An arginine on a β strand is the landmark of this site, with hydrophobic residues on either side of it and a glutamate nearby. The target is a cyclic nucleotide-binding domain-containing protein from Actinomycetota, and the binder is a nanobody. Nobody has measured binding here: every structure and outcome is a computed prediction.

Target sequence: MADRRTSALGKVPLFAGLSQRQLKRLTQGTLDYEFPQGKRLVEQGQRGDTLFVLLEGSARVVRGGRTVARIGPGEYFGEVAVLDRRPRSASVVADTPVRCLVLHRDDVKKMISEEPATALAMLANLASRLRGD

Starting nanobody: QVQLVESGGGLVQAGGSLRLSCAASGFTFSFKTMGWYRQAPGKEREFVAAIGHTGSSAYYADSVKGRFTISRDNAKNTVYLQMNSLKPEDTAVYYCAVSNAGYIPLDDDYAYWGQGTQVTVSS

Predicted structure:
Amino acid sequence: MADRRTSALGKVPLFAGLSQRQLKRLTQGTLDYEFPQGKRLVEQGQRGDTLFVLLEGSARVVRGGRTVARIGPGEYFGEVAVLDRRPRSASVVADTPVRCLVLHRDDVKKMISEEPATALAMLANLASRLRGD
Amino acid sequence: QVQLVESGGGLVQAGGSLRLSCAASGFTFSFKTMGWYRQAPGKEREFVAAIGHTGSSAYYADSVKGRFTISRDNAKNTVYLQMNSLKPEDTAVYYCAVSNAGYIPLDDDYAYWGQGTQVTVSS
Repeated sequence: MADRRTSALGKVPLFAGLSQRQLKRLTQGTLDYEFPQGKRLVEQGQRGDTLFVLLEGSARVVRGGRTVARIGPGEYFGEVAVLDRRPRSASVVADTPVRCLVLHRDDVKKMISEEPATALAMLANLASRLRGD
Repeated sequence: QVQLVESGGGLVQAGGSLRLSCAASGFTFSFKTMGWYRQAPGKEREFVAAIGHTGSSAYYADSVKGRFTISRDNAKNTVYLQMNSLKPEDTAVYYCAVSNAGYIPLDDDYAYWGQGTQVTVSS
């Protein structure tokens, strides 16, 4: 039986093709956070190691003081951050109260150490994206 | 090979309606944000509408809010733009675009673009 967390993670390309069991293991490491309207979820220039998937509400992406994107339910940001701790390229600010699924890099690393086949699937997904798939 | 093929354009009188379609291939459609842009003669290409990969979120340029509706059918790898209450100012070539972002870009952060379909609204 799929729940909201596994369904949400399965729609992130990095985790495409993972089995329901693998997705469920990822959800065991995820946290469900609520943020009030106006809260800054990530800050441009700060290093980050988390992926956010919005479950409810909406947020905006701000770069250099300008809104450059919108984020709604089922959408995500910080996908690469669970693999690469580069500084955030933009800030993300809640436009409404939001509920997010939060996945930390350490949780991804733990899953990979427990089940290396997961790492191969994720690498294939990244390779496909480099080719423009 | 990524391909985006727009259709459904044509000539329509002001106040009329058209439905544009964009058939997509060569990528995993259900993971991609899709957008519509337009370019009138002598003007820069401008954002019209975009829809997130799940279909639950959509955003519109102020000039088209309330008149245009973007939708997608992930089973058919197709994005649509329903255009109602058309005005002569809507005359343009309409382009379908795809983004790799997990959210909805409002700028030109789109990786691939279609060839476009002409929409002409007569007064």

Numbering is sequential along each chain and follows no antibody scheme. At the start, the binder's CDR3 makes backbone-to-backbone hydrogen bonds from G102, I104 and L106 to target Y76, R70 (that arginine) and V68, respectively. CDR2 covers target R70 and P73 through Y76, while CDR1 reaches target K11, P13, A16 and the terminal D133. Each mutant changes the binder and is judged against the best design so far.

With D to L at position 107 in CDR3, the predicted verdict is essentially no change in binding. The aspartate only grazes target R63 and V68, whereas leucine rests against V68. Elsewhere, binder K32 loses its hydrogen bond to the target's D133 backbone. The extra hydrophobic contact brings no net benefit, so the starting design stays.

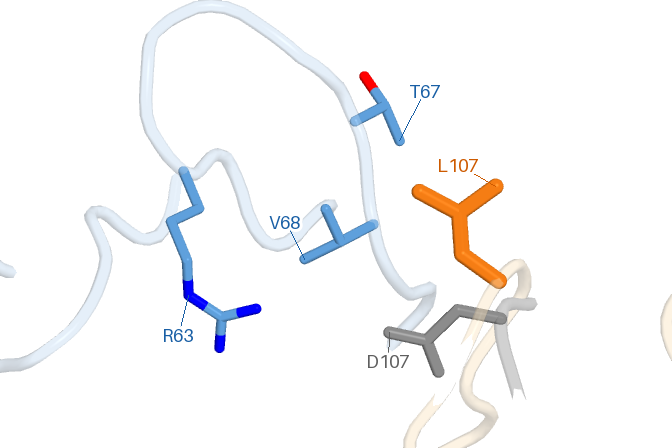
D to L at position 107, with the old side chain gray, the new one orange, and target R63, T67 and V68 blue. In every panel, a dashed line is a polar contact in that particular model; only those that persist from model to model count as bonds in the text.

Replacing Y with N at position 103 sharply reduces predicted affinity. This CDR3 tyrosine lies against a hydrophobic patch of target V61, A69, I71 and F77, and with asparagine no reliable bound arrangement emerges. A short polar amide probably cannot cover the patch as the ring does.

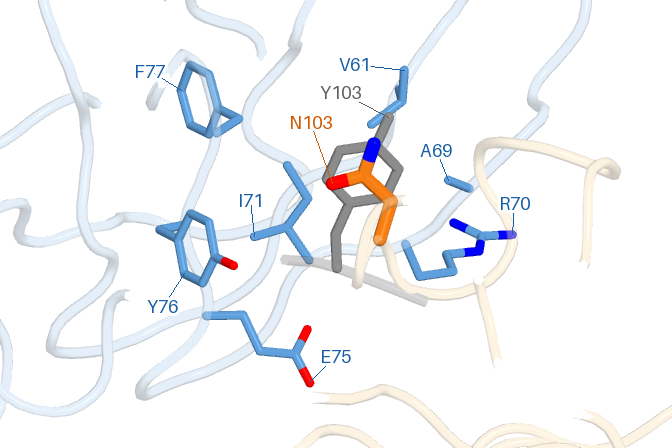
Y to N at position 103, overlaid on the earlier pose beside target V61, A69, I71 and F77.

The computed call for G to S at position 102 is a large loss of binding. Glycine bonds to the backbone of target Y76, and the serine mutant cannot be placed with confidence. That close approach may leave no room for a side chain, or may need a backbone shape that favors glycine.

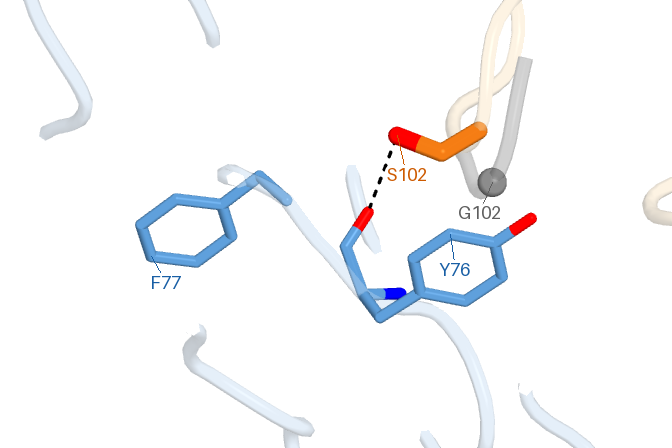
G to S at position 102, near target Y76 and F77.

Here L to I at position 106 raises predicted binding. The backbone bond to target V68 survives, while packing shifts from target V68, A69 and R70 to T67 and V68. Binder D107 also gains packing and a backbone bond with V68, although binder K32 and T54 lose their respective holds on target D133 and G74. The β-branched isoleucine plausibly favors the extended shape that strand pairing needs. This replacement is carried forward.

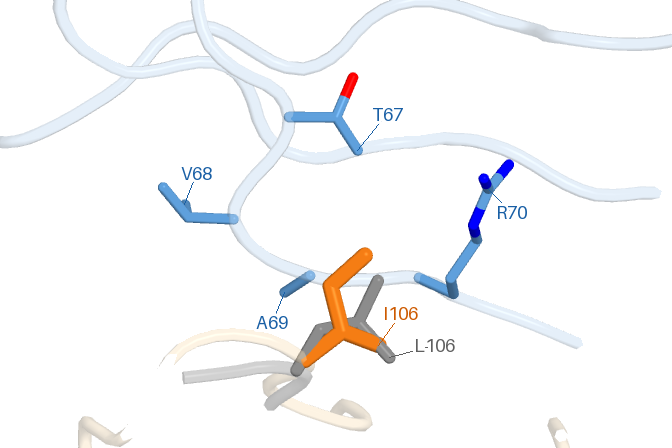
L to I at position 106, along target T67 through R70.

With G to H at position 52, binding is expected to fall far below that of the best design so far. This CDR2 glycine just brushes target E75, and the mutant has no dependable pose. A bulky ring may crowd the interface or the binder's own loops.

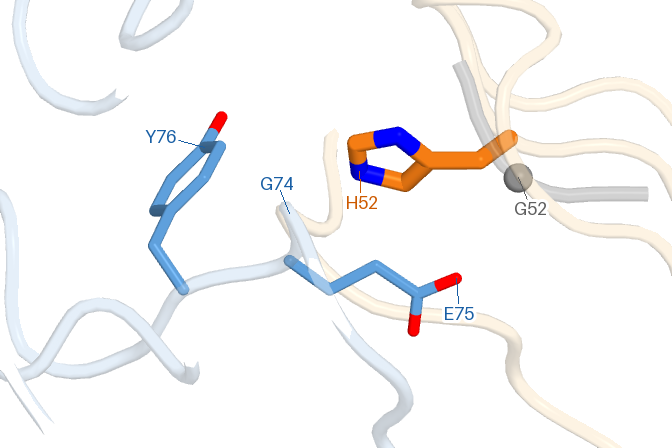
G to H at position 52, near target G74, E75 and Y76.

If G to I is made at position 102, the binder is predicted to bind far worse. As with serine, a design bonded to the target's Y76 backbone gives way to one with no convincing placement. Both a small polar and a larger hydrophobic residue fare badly, suggesting that glycine itself matters.

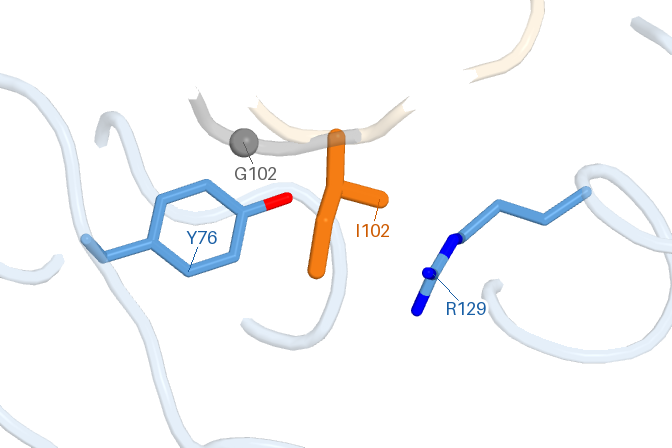
G to I at position 102, with target Y76 and R129.

For F to R at position 27 together with Y to E at position 59, the modelled verdict is about the same binding. In CDR1, residue 27 stays at the fringe of the target's C-terminus. In CDR2, glutamate keeps the tyrosine's packing against target R70 and adds a salt bridge. The charges match, but the pair offers no overall gain and is not kept.

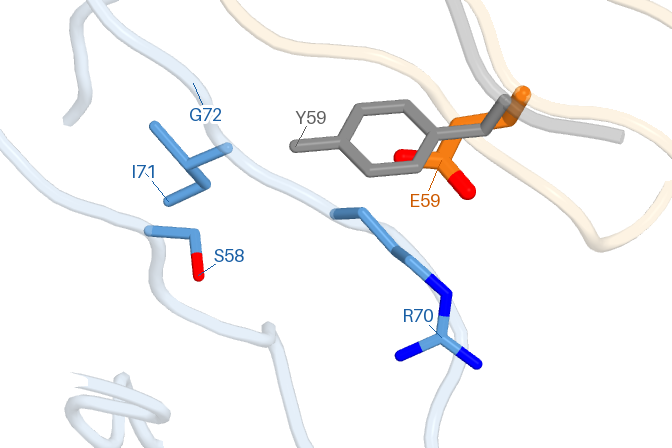
Y to E at position 59, with target S58, R70, I71 and G72.

Combining F to I at position 27 with K to G at position 32 reduces predicted affinity. Isoleucine skims target G132 and D133 much as phenylalanine does, while glycine gives up the lysine's faint contact with D133. Losing a positive charge near the acidic terminus, or loosening CDR1, could be responsible, but the two replacements are not separated.

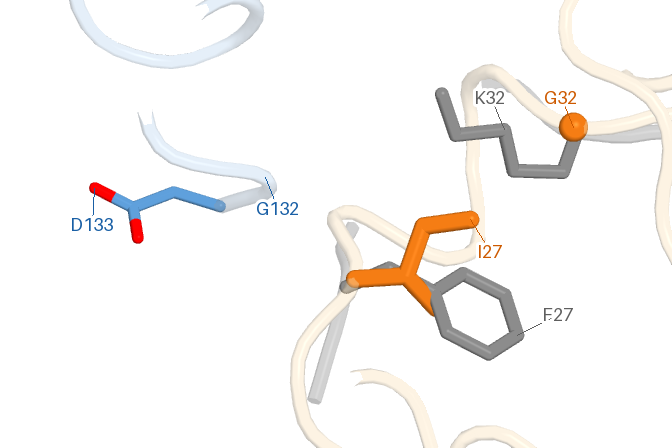
F to I at position 27 and K to G at position 32, near target G132 and D133.

The predicted binding call for F to M at position 27 is a gain. Either side chain makes only glancing contact with target G132 and D133, so local contacts do not explain it. Binder K32 recovers its hydrogen bond to the D133 backbone, which may reflect a subtle adjustment of CDR1. M27 joins I106 in the best design so far.

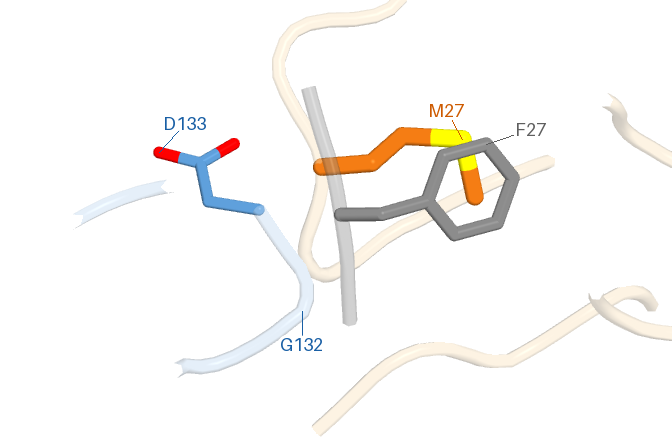
F to M at position 27, near target G132 and D133.

Here I to M at position 106 greatly lowers computed binding. Methionine keeps the backbone bond to target V68 but leans on R70 instead of T67 and V68. Leucine also reaches R70 and also trails isoleucine, so branching close to the backbone seems to suit this spot.

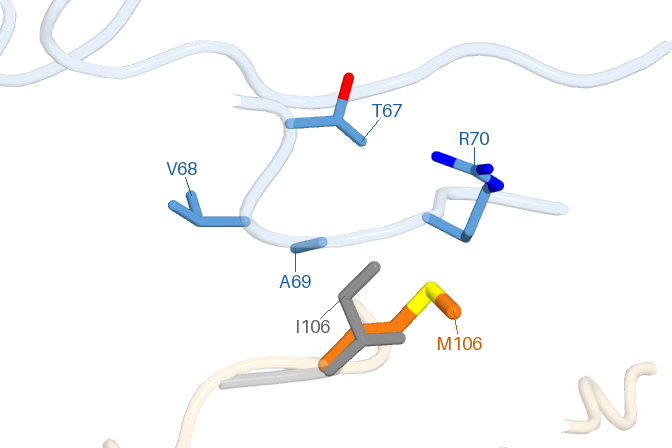
I to M at position 106, along target T67 through R70.

Once P to L at position 105 is introduced, binding is expected to drop steeply. Both residues have only marginal contact with target V68 and A69. Around target E75, binder I104 loses its packing and binder S57 gains a hydrogen bond. Proline's job is probably to hold CDR3 in shape between two residues that bond to the target's backbone.

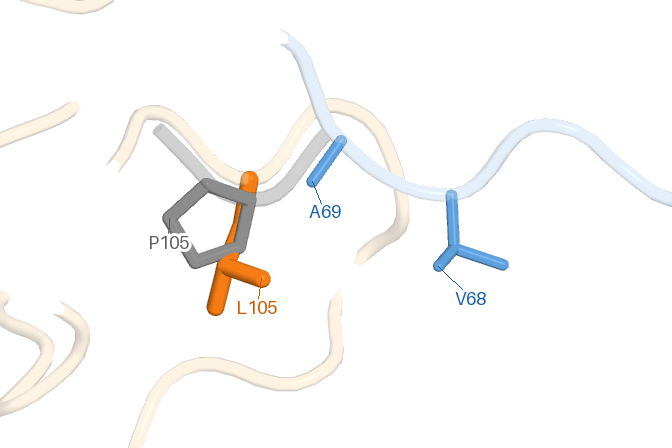
P to L at position 105, beside target V68 and A69.

With Y to D at position 103, the nanobody is predicted to bind far worse. The ring that covers target V61, A69, I71 and F77 is gone, and no trustworthy pose remains. Burying a charge there would be costly, and the asparagine result likewise points to a need for a large hydrophobic surface.

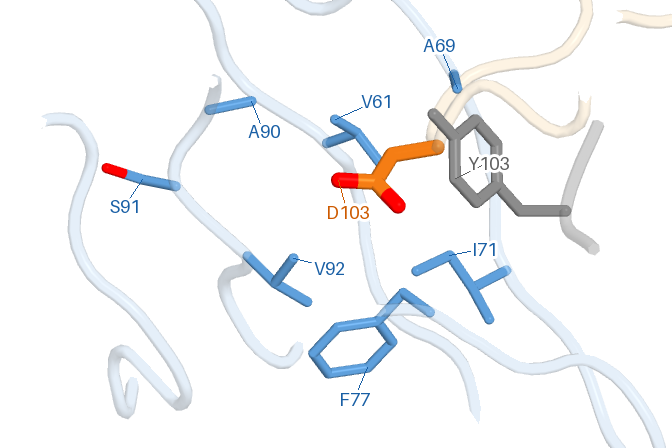
Y to D at position 103, overlaid on the earlier pose beside target V61, A69, I71 and F77.

If S to Y at position 57 and N to Y at position 100 are introduced together, the predicted verdict is a large improvement. In CDR2, serine hardly reaches target G72, P73 and E75, whereas tyrosine lies against all of them and I71. In CDR3, residue 100 trades a light touch on target Y76 for packing against G132 and a hydrogen bond to its backbone.

Binder T28 and H53 gain hydrogen bonds to the backbones of target D133 and K11, respectively. Meanwhile, binder H53 and I104 stop packing against target E75, as does binder Y103 against target V61. Both new rings plausibly fill space that the smaller residues leave open, though neither can take the credit alone. Both are carried forward.

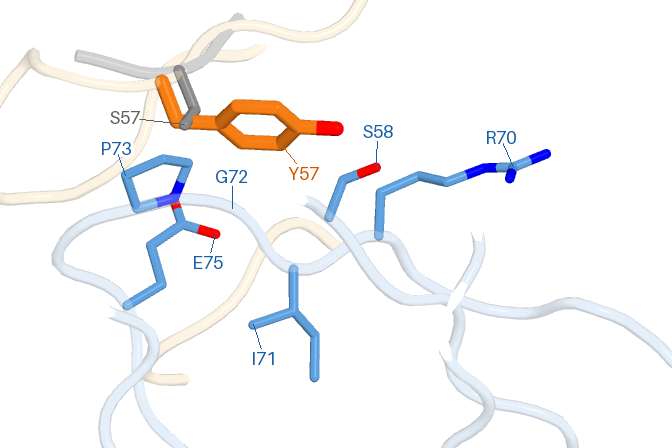
S to Y at position 57, with target I71, G72, P73 and E75.

Replacing Y with R at position 100 strongly reduces modelled affinity. Tyrosine packs and hydrogen bonds at target G132, while the arginine mutant has no reliable placement. Even near the acidic terminus, a flexible positive side chain is apparently no substitute for the ring.

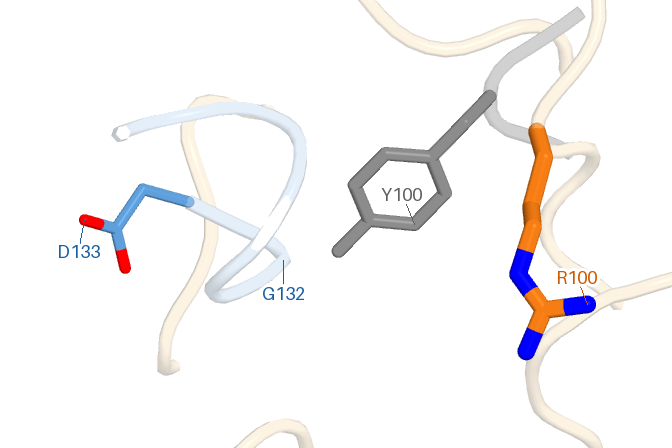
Y to R at position 100, near target G132 and D133.

The computed call for Y to D at position 57 plus Y to E at position 59 is a heavy loss of binding. Binder Y57 covers target I71 through P73 and E75, and binder Y59 now both packs against and hydrogen bonds to target R70. With the two acids, the pose becomes uncertain. Since E59 is tolerated in an earlier design, suspicion falls on aspartate replacing a ring near the negative E75, but this mutant does not isolate it.

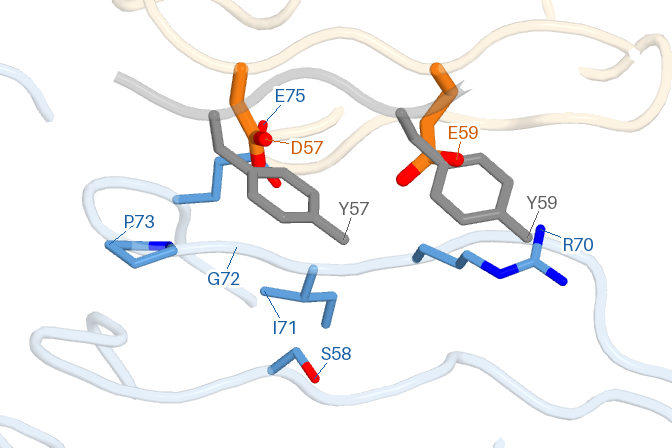
Y to D at position 57 and Y to E at position 59, with target R70 through P73 and E75.

Here Y to K at position 59 lowers predicted binding drastically. The tyrosine that engages target R70 is removed, and no credible complex emerges. Charge repulsion is a likely cause, consistent with both tyrosine and glutamate being able to sit beside that arginine.

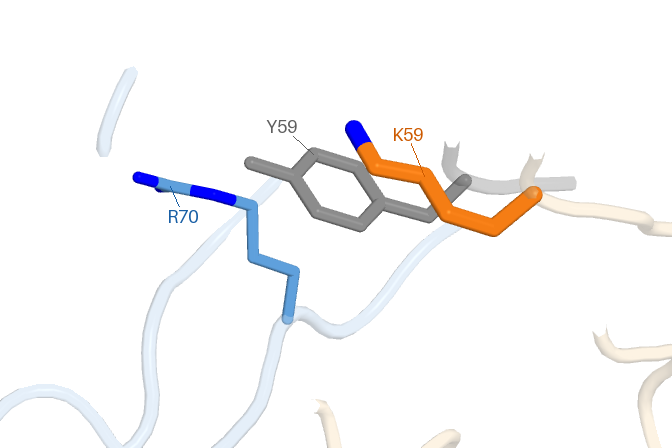
Y to K at position 59, beside target R70.

The best design overall carries F to M at position 27, S to Y at position 57, N to Y at position 100 and L to I at position 106. It is predicted to bind far better than the start, with a confidently modelled interface.

Final nanobody: QVQLVESGGGLVQAGGSLRLSCAASGMTFSFKTMGWYRQAPGKEREFVAAIGHTGSYAYYADSVKGRFTISRDNAKNTVYLQMNSLKPEDTAVYYCAVSYAGYIPIDDDYAYWGQGTQVTVSS

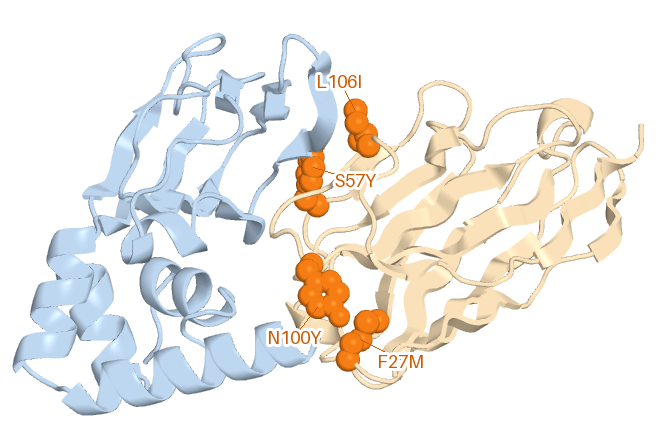
The whole final complex, with the target pale blue, the binder pale orange and side chains that differ from the start as orange spheres.

Against this target, the predictions favor a CDR3 that bonds to the backbone of target V68, R70 and Y76. On the binder, that means glycine at 102, tyrosine at 103 over the hydrophobic patch, I104 held in place with proline at 105, and β-branched isoleucine at 106. They also favor tyrosines at 57 and 100 as a pair, tyrosine at 59 against target R70, and glycine at 52, with M27 and K32 near the target's C-terminus. They argue against adding side chains at those glycines, putting small polar residues at 103, or using leucine at 105 or methionine at 106. Also best avoided are acids at both 57 and 59, and a positive charge at 59 or 100.